# Reshaping an antibody Fv against an ATPase

Our target is an ATPase, possibly a single domain of it: MTKVAVLGEPIRTAGYGLAGITLLAATTAEEVRRQWRELPADVGIVLLTPAAAEALGPLDISQVLTVVLPP

Our starting Fv, numbered sequentially along each chain: VH: EVQLVQSGAEVKKPGESLKISCKGSGYTFEIPTMGWVRQMPGKGLEWMGDINPKYNIIYYSEKFKVQVTISADKSISTAYLQWSSLKASDTAMYYCARLPGGRNPDDDYWGQGTLVTVSS VL: DIVMTQTPLSLSVTPGQPASISCRSSQSLDDSDGNKYLHWYLQKPGQSPQLLIYEASNRFEGVPDRFSGSGSGTDFTLKISRVEAEDVGVYYCMQDDPDSFTFGQGTKVEIK

Co-folded model of the target and the binder:
């Protein structure tokens, strides 16, 4: 079973938990990169806050789909 | 019981290729990240890189990024470290290891090491 | 790149006496929640490394309580309250940063 996760600052991501989305809380660029490095094994789609997307930069990965949330 | 079993010692000449292996058992191989650590004779430990086998997410130390290739074959629970052209300076002990991470902060499993000797 | 510096690089200790090893990083190893991404290893002669302390102060399963870790930011310390013969080997600190791991140079501990 493939899950959806949201990665980014808690103020932007907290509500997604009610929709059954895995919350990957990260406030700083370093925390974003740590969450990404340790992405849970059952995640197939990652929603990124704009700040999280900026912290990760370009990604070249085919095993996980990323989507950047609107501002 | 978790075990990491590495391929046997290698004696090679400069310019030859080499692929060494690390087979994990006793756990779901693809879930934890597998790292590679070098120890040159009489020297300290150096992290070379690691692989998340589930997502094929690979990180390299900048020192080793163009010198080695890290890969895994999930179907046989095996991680690999390979060189396309060995140098005498590649003579070292190479360990595979599961190292601490945020989700597994006390992860600690090491292979027995693979001694690689590169000499004329 | 994060630089990890251990002092001393070599330590000769009378059995039963304390030992202290310092590890300094070129940048903070704390995150915003206060987690400390610094670990300590021991490599006994002829063996693979083994974890002693994770996240600065937590003893790994089975590690005797004579081993303790402390510190934050850029300065970390491993202490052995009473060194025993089985504690001989090389001690390494290791940082766990999002993009890499880095070991210190090692501290060789011997019994005199």
């Amino acid at each position: 079973m493939t899950k959806v996760a949201v990665l980014g600052e808690p103020i932007r991501t907290a509500g997604y938990g009610l929709a059954g989305i895995t919350l990957l809380a990260a406030t700083t660029a370093e925390e974003v990169r740590r969450q990404w490095r340790e992405l849970p094994a059952d995640v197939g789609i990652v929603l990124l806050t704009p700040a999280a997307a900026e912290a990760l930069g370009p990604l070249d990965i085919s095993q996980v789909l990323t989507v950047v949330l609107p501002p | 019981e978790v075990q990491l079993v590495q391929s046997g010692a290698e004696v090679k000449k400069p310019g030859e290729s080499l692929k060494i292996s690390c087979k994990g058992s006793g756990y779901t191989f693809e879930i934890p990240t597998m790292g590679w650590v070098r120890q040159m004779p009489g020297k300290g430990l150096e992290w070379m890189g690691d692989i998340n086998p589930k997502y094929n997410i690979i990180y390299y130390s900048e020192k080793f990024k163009v010198q080695v290739t890290i890969s895994a074959d999930k179907s046989i629970s095996t991680a690999y470290l390979q060189w396309s052209s060995l140098k005498a300076s590649d003579t070292a002990m190479y360990y595979c290891a599961r190292l601490p991470g945020g989700r597994n902060p006390d992860d600690d499993y090491w292979g027995q090491g693979t001694l690689v000797t590169v000499s004329s | 790149d994060i630089v990890m510096t251990q002092t001393p690089l070599s330590l000769s200790v009378t059995p039963g006496q304390p030992a202290s090893i310092s590890c300094r990083s070129s940048q903070s190893l704390d995150d915003s929640d206060g987690n400390k991404y610094l670990h300590w290893y021991l490599q006994k002669p002829g063996q693979s490394p083994q974890l002693l302390i994770y996240e600065a102060s937590n003893r790994f399963e089975g590690v005797p309580d004579r081993f303790s870790g402390s510190g934050s930011g850029t300065d970390f310390t491993l202490k052995i309250s009473r060194v025993e013969a089985e504690d001989v080997g090389v001690y390494y600190c290791m940082q766990d940063d999002p993009d890499s791991f880095t070991f210190g140079q090692g501290t060789k501990v011997e019994i005199k």

Every structure and binding effect here is predicted by computation, not measured at the bench.

## The heavy-chain loops and the light-chain flank

Our first design pairs H:R103D with L:F101H, where H: and L: mark the binder's heavy and light chains; target residues have no prefix. Following these edits, the complex shows impaired predicted binding, so the starting Fv remains the baseline. H:R103 hydrogen-bonds to Q35 and E38, while L:F101 rests against R37. We get no reliable structure of the variant, but an aspartate beside E38 plausibly brings repulsion.

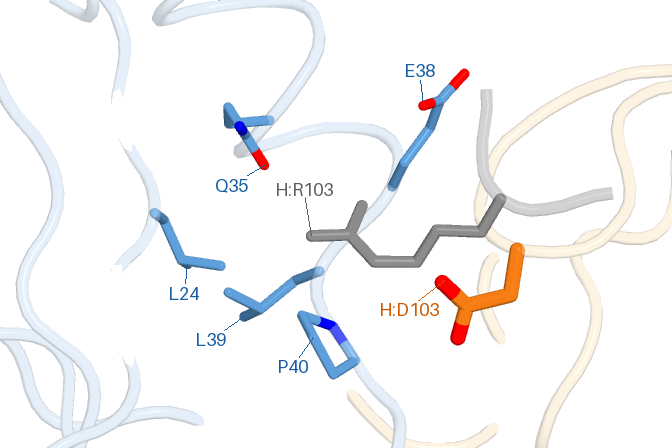
H:R103D near Q35, E38 and P40, with the old side chain gray, the new one orange and target residues blue. Dashes in these pictures mark polar contacts in a single prediction; some don't hold up in repeat predictions, and the text doesn't count them.

If we introduce H:K54H and H:N104S, the target is predicted to find a tighter partner, and we have a new baseline. Where the lysine only touches A41, histidine also hydrogen-bonds to its backbone, although H:Y55 gives up its own bond there and its packing against V43. H:104 has no steady contact either way. Histidine is the tempting explanation, but the edits arrive together.

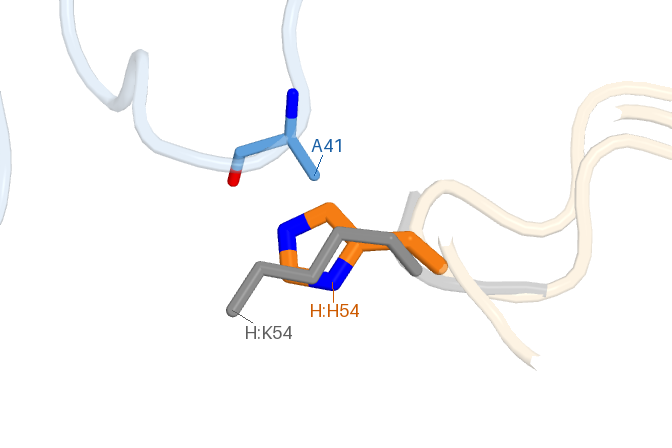
H:K54H beside A41.

Carrying H:N52W and L:F101D, the binder is predicted to bind far worse than the baseline. H:N52 only grazes R37 and L39, and may have no room for tryptophan; aspartate at L:101 removes a ring from against R37. Without a dependable pose, both explanations remain guesses.

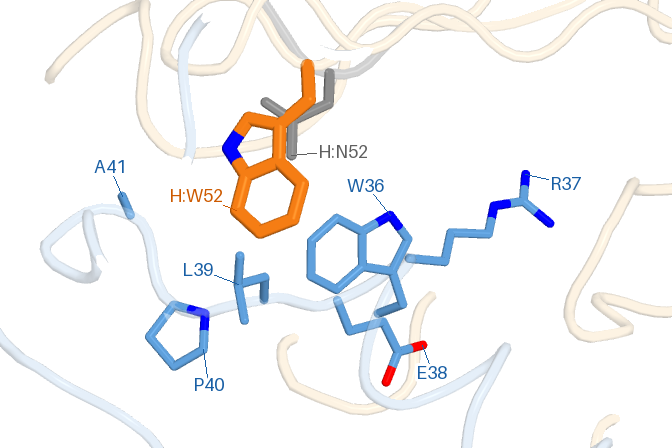
H:N52W beside the target stretch from W36 to A41.

Following H:H54K and L:Y37F, modelled binding is impaired. We surrender the histidine that bonds to A41's backbone and take the hydroxyl off a ring lying against R34. The new contacts are uncertain, so we cannot divide the blame.

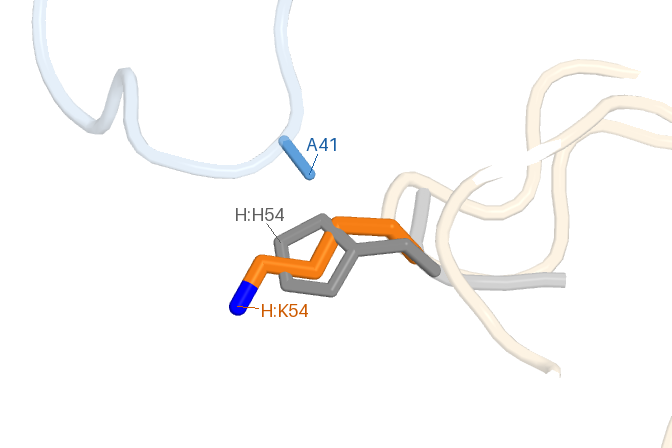
H:H54K next to A41.

If we build in H:Y59D and L:S32R, the target is expected to find a looser partner. In the baseline, H:Y59 leans on R37 and L:S32 hydrogen-bonds to E31. You might hope for salt bridges at both sites, yet no convincing pose emerges. Opposite charges need suitable geometry too.

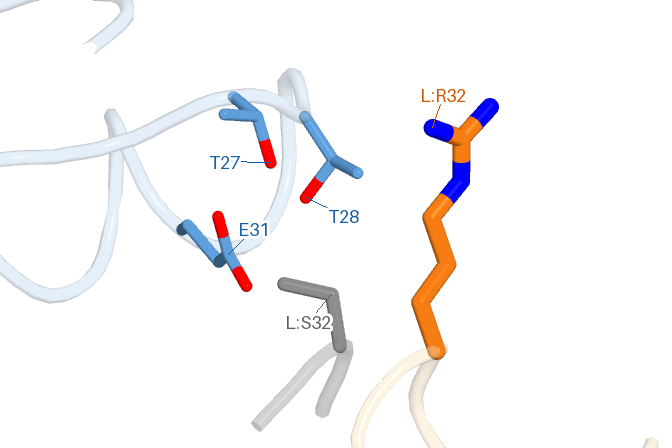
L:S32R near T27, T28 and E31.

Carrying H:Y55A and L:D97L, the binder is predicted to bind much like the baseline, which we keep. That is striking, because alanine retains only V64 from the tyrosine's broad patch, losing hydrogen bonds to the P40 and V43 backbones. L:97 also loses its backbone bond to R37. Perhaps the neighbours compensate: H:P32 now meets A41, and H:N52 bonds to L39's backbone.

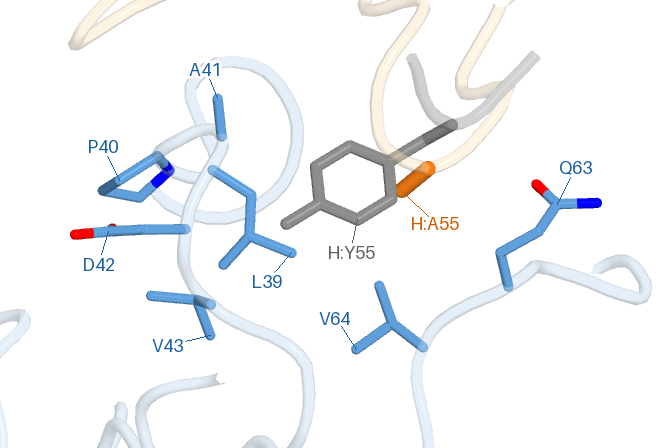
H:Y55A among L39, P40, A41, V43 and V64.

Following H:R103L and L:S32T, the complex shows weaker computed binding. Threonine preserves serine's hydrogen bonds to E31. Leucine, with no polar side-chain atoms, loses arginine's bonds to Q35 and the E38 backbone, and merely brushes E38 and P40. That suggests H:103 needs a suitable hydrogen-bonding group.

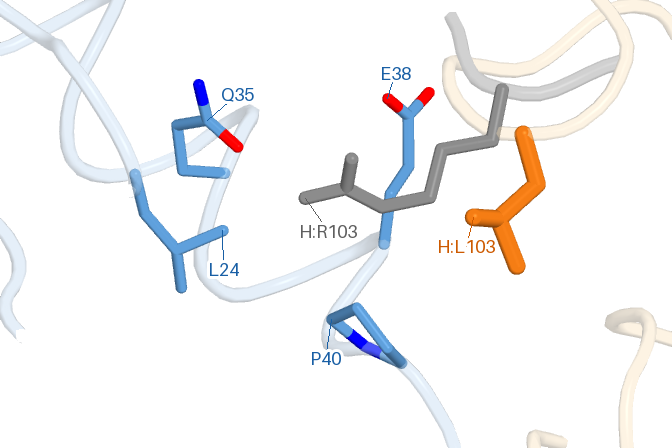
H:R103L near Q35, E38 and P40.

## Around R37 and A41

If we combine H:Y59D with L:S100V, the prediction is a looser partner. H:Y59 lies against R37, which L:S100 hardly reaches. The variant cannot be placed reliably, but both designs containing H:Y59D fall back, hinting that a negative charge cannot stand in for this ring.

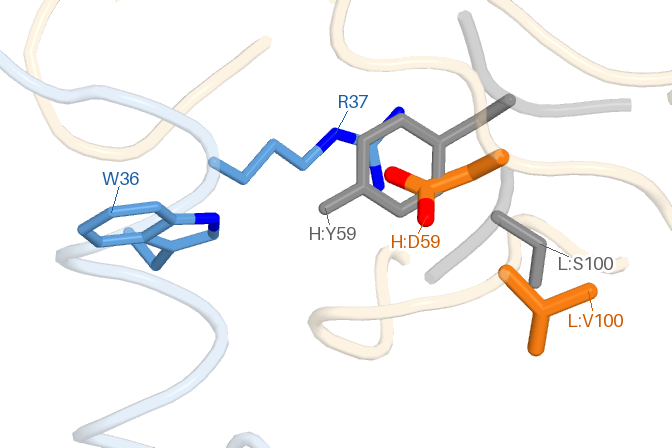
H:Y59D and L:S100V with W36 and R37.

Carrying H:H54K and L:F101H, the binder is expected to bind worse than the baseline. Again we remove the histidine bonded to A41, now while putting a smaller, more polar ring beside R37. The resulting geometry is unclear. Each edit has appeared in an earlier setback, which makes both suspect without isolating either.

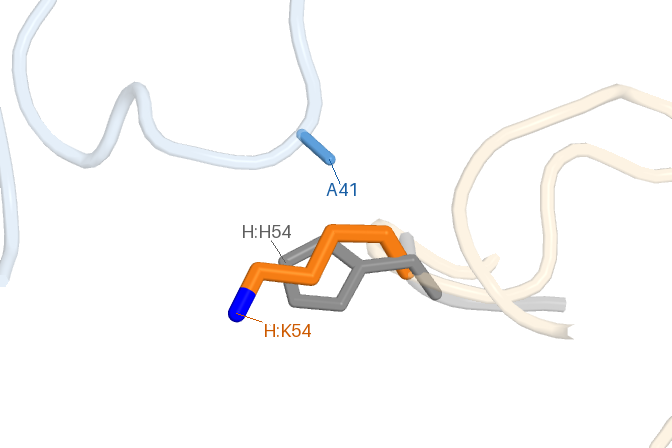
H:H54K with A41.

Following H:Y59F and H:G101S, predicted binding is essentially unchanged, and the baseline stays. Phenylalanine keeps the packing against R37, and serine, like glycine, only skims E38. Nearby, H:N52 gains a bond to R37's backbone and L:D99 meets R33. At H:59, then, the ring seems to matter more than its hydroxyl.

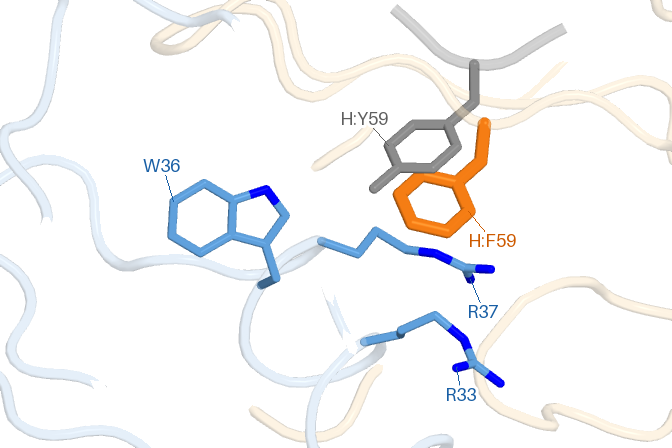
H:Y59F near R33, W36 and R37.

## From the R34 helix to the V64 loop

If we engineer in H:G102K and L:Y37H, the target is predicted to find a tighter partner, and this becomes the baseline. Lysine keeps glycine's backbone hydrogen bond to E38 and lays its long side chain against R34 and E38. Meanwhile L:37 lets go of R34, H:H54 and H:Y55 reach Q63, and L:D31 moves away from like-charged E31. The added packing may outweigh the losses, though neither edit can claim sole credit.

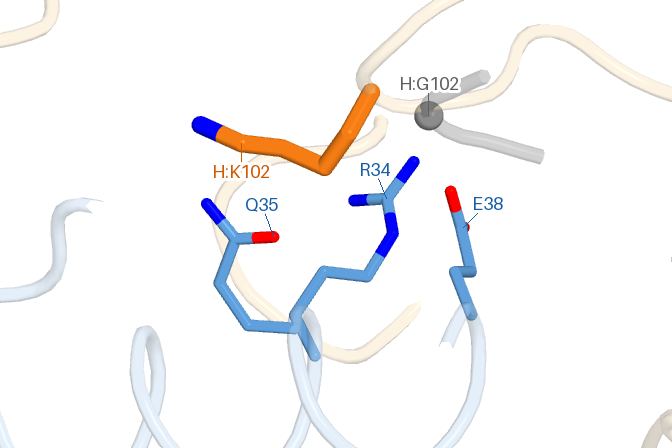
H:G102K with R34, Q35 and E38.

Carrying H:Y55M and H:R103N, the binder is modelled as binding better than the baseline, so both edits go forward. Methionine trades tyrosine's hydrogen bonds to the target backbone for a hydrophobic niche formed by W36, L39, I61 and V64, which plausibly suits its flexible, nonpolar chain. Asparagine drops arginine's contacts with E38 and P40 but, unlike leucine, preserves the bond to Q35. Elsewhere, H:P32 and H:T33 settle against E38, while H:H54 loses its bond to A41.

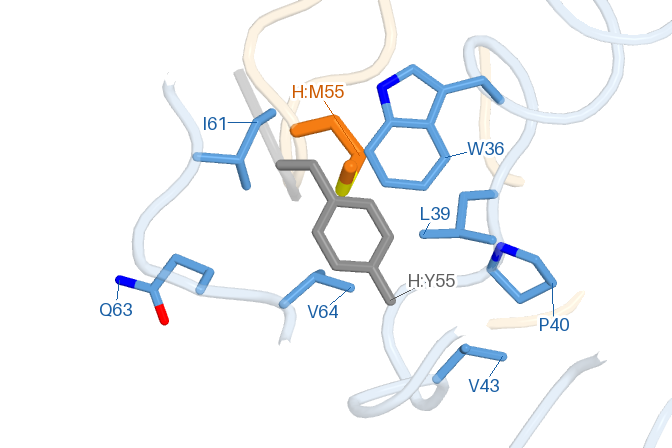
H:Y55M among W36, L39, I61 and V64.

## The charged face from E31 to E38

Following H:R98G and L:D33Y, predicted binding is severely impaired. Yet the tyrosine gains packing and a hydrogen bond at E31, where aspartate scarcely meets the target, and H:R98 has only a glancing contact with E38 to lose. Those contacts don't explain the drop. Glycine may loosen its loop, and we do see heavy-chain packing lost at W36, R37 and E38.

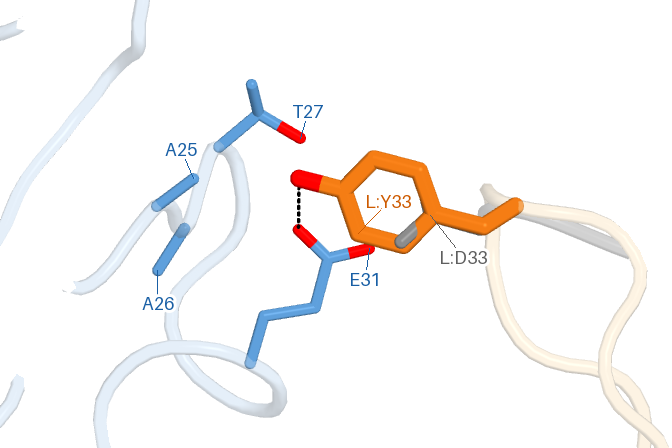
L:D33Y near A25, T27 and E31, with the earlier binder overlaid on the variant's pose.

If we introduce H:G101W and L:D96Y, the target is expected to find a much looser partner. L:D96 holds R34 through a salt bridge, packing and a backbone hydrogen bond, and tyrosine cannot supply the charge. Tryptophan may also crowd the spot where glycine skirts R34 and E38. We have no trustworthy structure to check either idea.

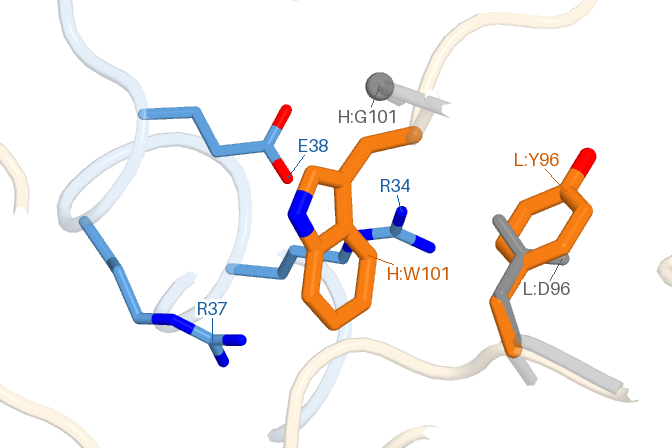
H:G101W and L:D96Y near R34, R37 and E38, overlaid on the baseline's pose.

Carrying H:Y59Q and L:D96K, the binder is predicted to bind far worse than the baseline. We remove the ring beside R37 and turn R34's acidic partner into a positive charge. The new arrangement is unresolved, but repulsion is a reasonable inference, and both designs that replace L:D96 fall sharply.

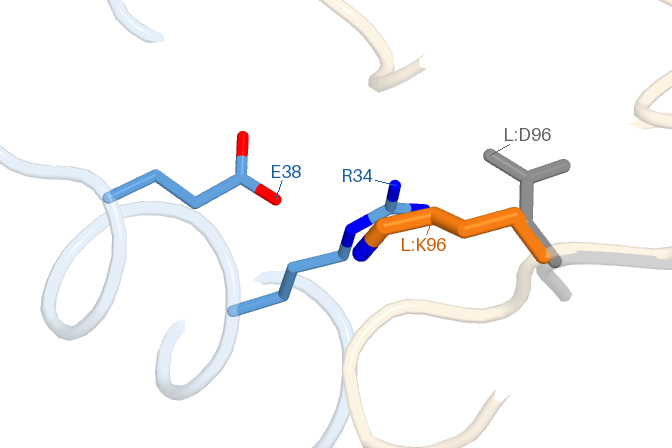
L:D96K near R34 and E38, overlaid on the baseline's pose.

Following H:T33R and L:P98Y, the complex shows greatly impaired computed binding. Arginine keeps threonine's contact with E38 and even adds a salt bridge, but it also sits close to R34 and R37. Tyrosine still touches E30 but loses proline's backbone bond to R34. Repulsion and that lost bond may together cost more than the bridge earns.

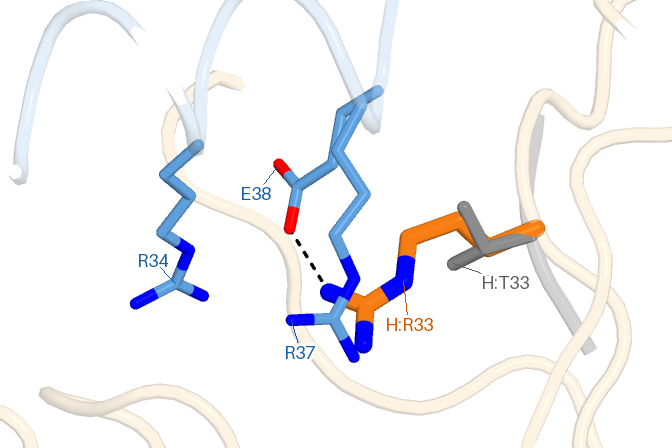
H:T33R among R34, R37 and E38.

If we make H:D106G and L:H37F, the prediction is a far looser partner. Phenylalanine rests on R34, which histidine hardly reaches, and H:106 has no steady target contact before or after. The direct contacts offer no explanation. Glycine might reshape the loop, and elsewhere H:T33, H:N52 and H:I57 lose contacts with E38, L39 and R37, respectively.

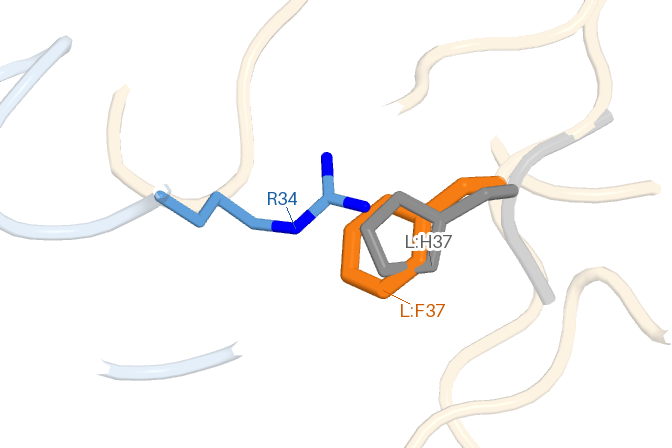
L:H37F beside R34, with the earlier binder overlaid on the variant's pose.

Carrying H:Y59Q and L:F101Y, the binder is expected to bind much worse than the baseline. Glutamine loses the ring's packing against R37, and L:101 loses its faint contact with R34 and R37. The salt bridge between H:D50 and R37 disappears too, suggesting that the whole cradle around this arginine is disturbed.

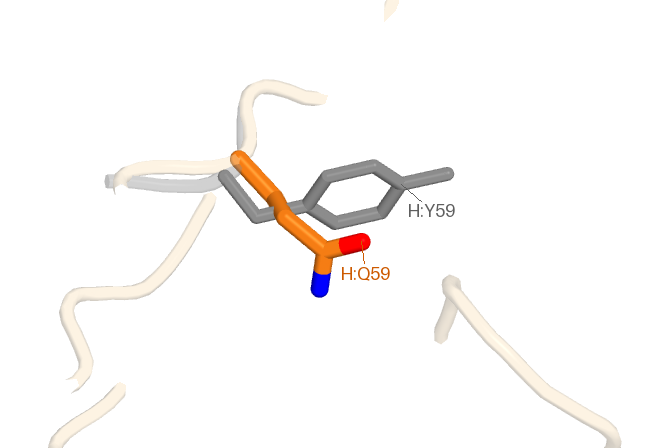
H:Y59Q, with the earlier binder overlaid on the variant's pose.

## The whole interface

Our best design carries H:K54H, H:N104S, H:G102K, L:Y37H, H:Y55M and H:R103N. It is predicted to bind far better than the start, with moderate confidence in the modelled interface.

Here is its sequence: VH: EVQLVQSGAEVKKPGESLKISCKGSGYTFEIPTMGWVRQMPGKGLEWMGDINPHMNIIYYSEKFKVQVTISADKSISTAYLQWSSLKASDTAMYYCARLPGKNSPDDDYWGQGTLVTVSS VL: DIVMTQTPLSLSVTPGQPASISCRSSQSLDDSDGNKHLHWYLQKPGQSPQLLIYEASNRFEGVPDRFSGSGSGTDFTLKISRVEAEDVGVYYCMQDDPDSFTFGQGTKVEIK

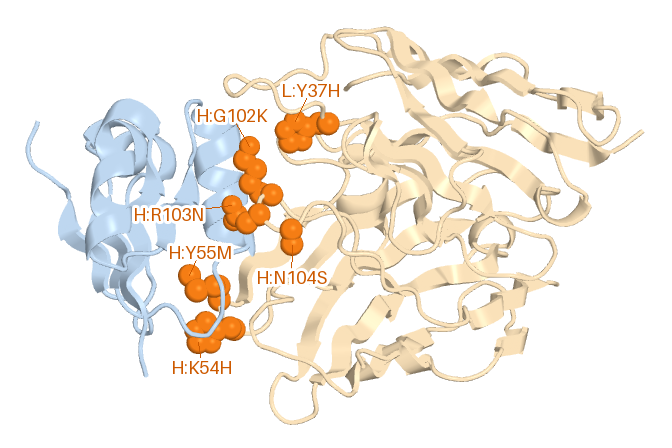
The final complex, with the target pale blue, the binder pale orange and side chains that differ from the start as orange spheres.

So what does this target want? Remembering that every edit comes paired with another, we see the predictions favor acidic partners for the target's arginines: L:D96 for R34 and H:D50 for R37, with an aromatic ring, tyrosine or phenylalanine, at H:59.

Around that core, they favor methionine at H:55 for the hydrophobic patch, histidine at H:54 beside A41, a long lysine at H:102 along the helix, and a hydrogen-bonding side chain such as asparagine at H:103 for Q35.

They disfavor designs that remove the L:96 acid or the H:59 ring, replace L:F101, put tryptophan at H:52 or H:101, or bring arginine to H:33. They also warn against glycine at H:98 or H:106, even though those positions make little or no contact with the target.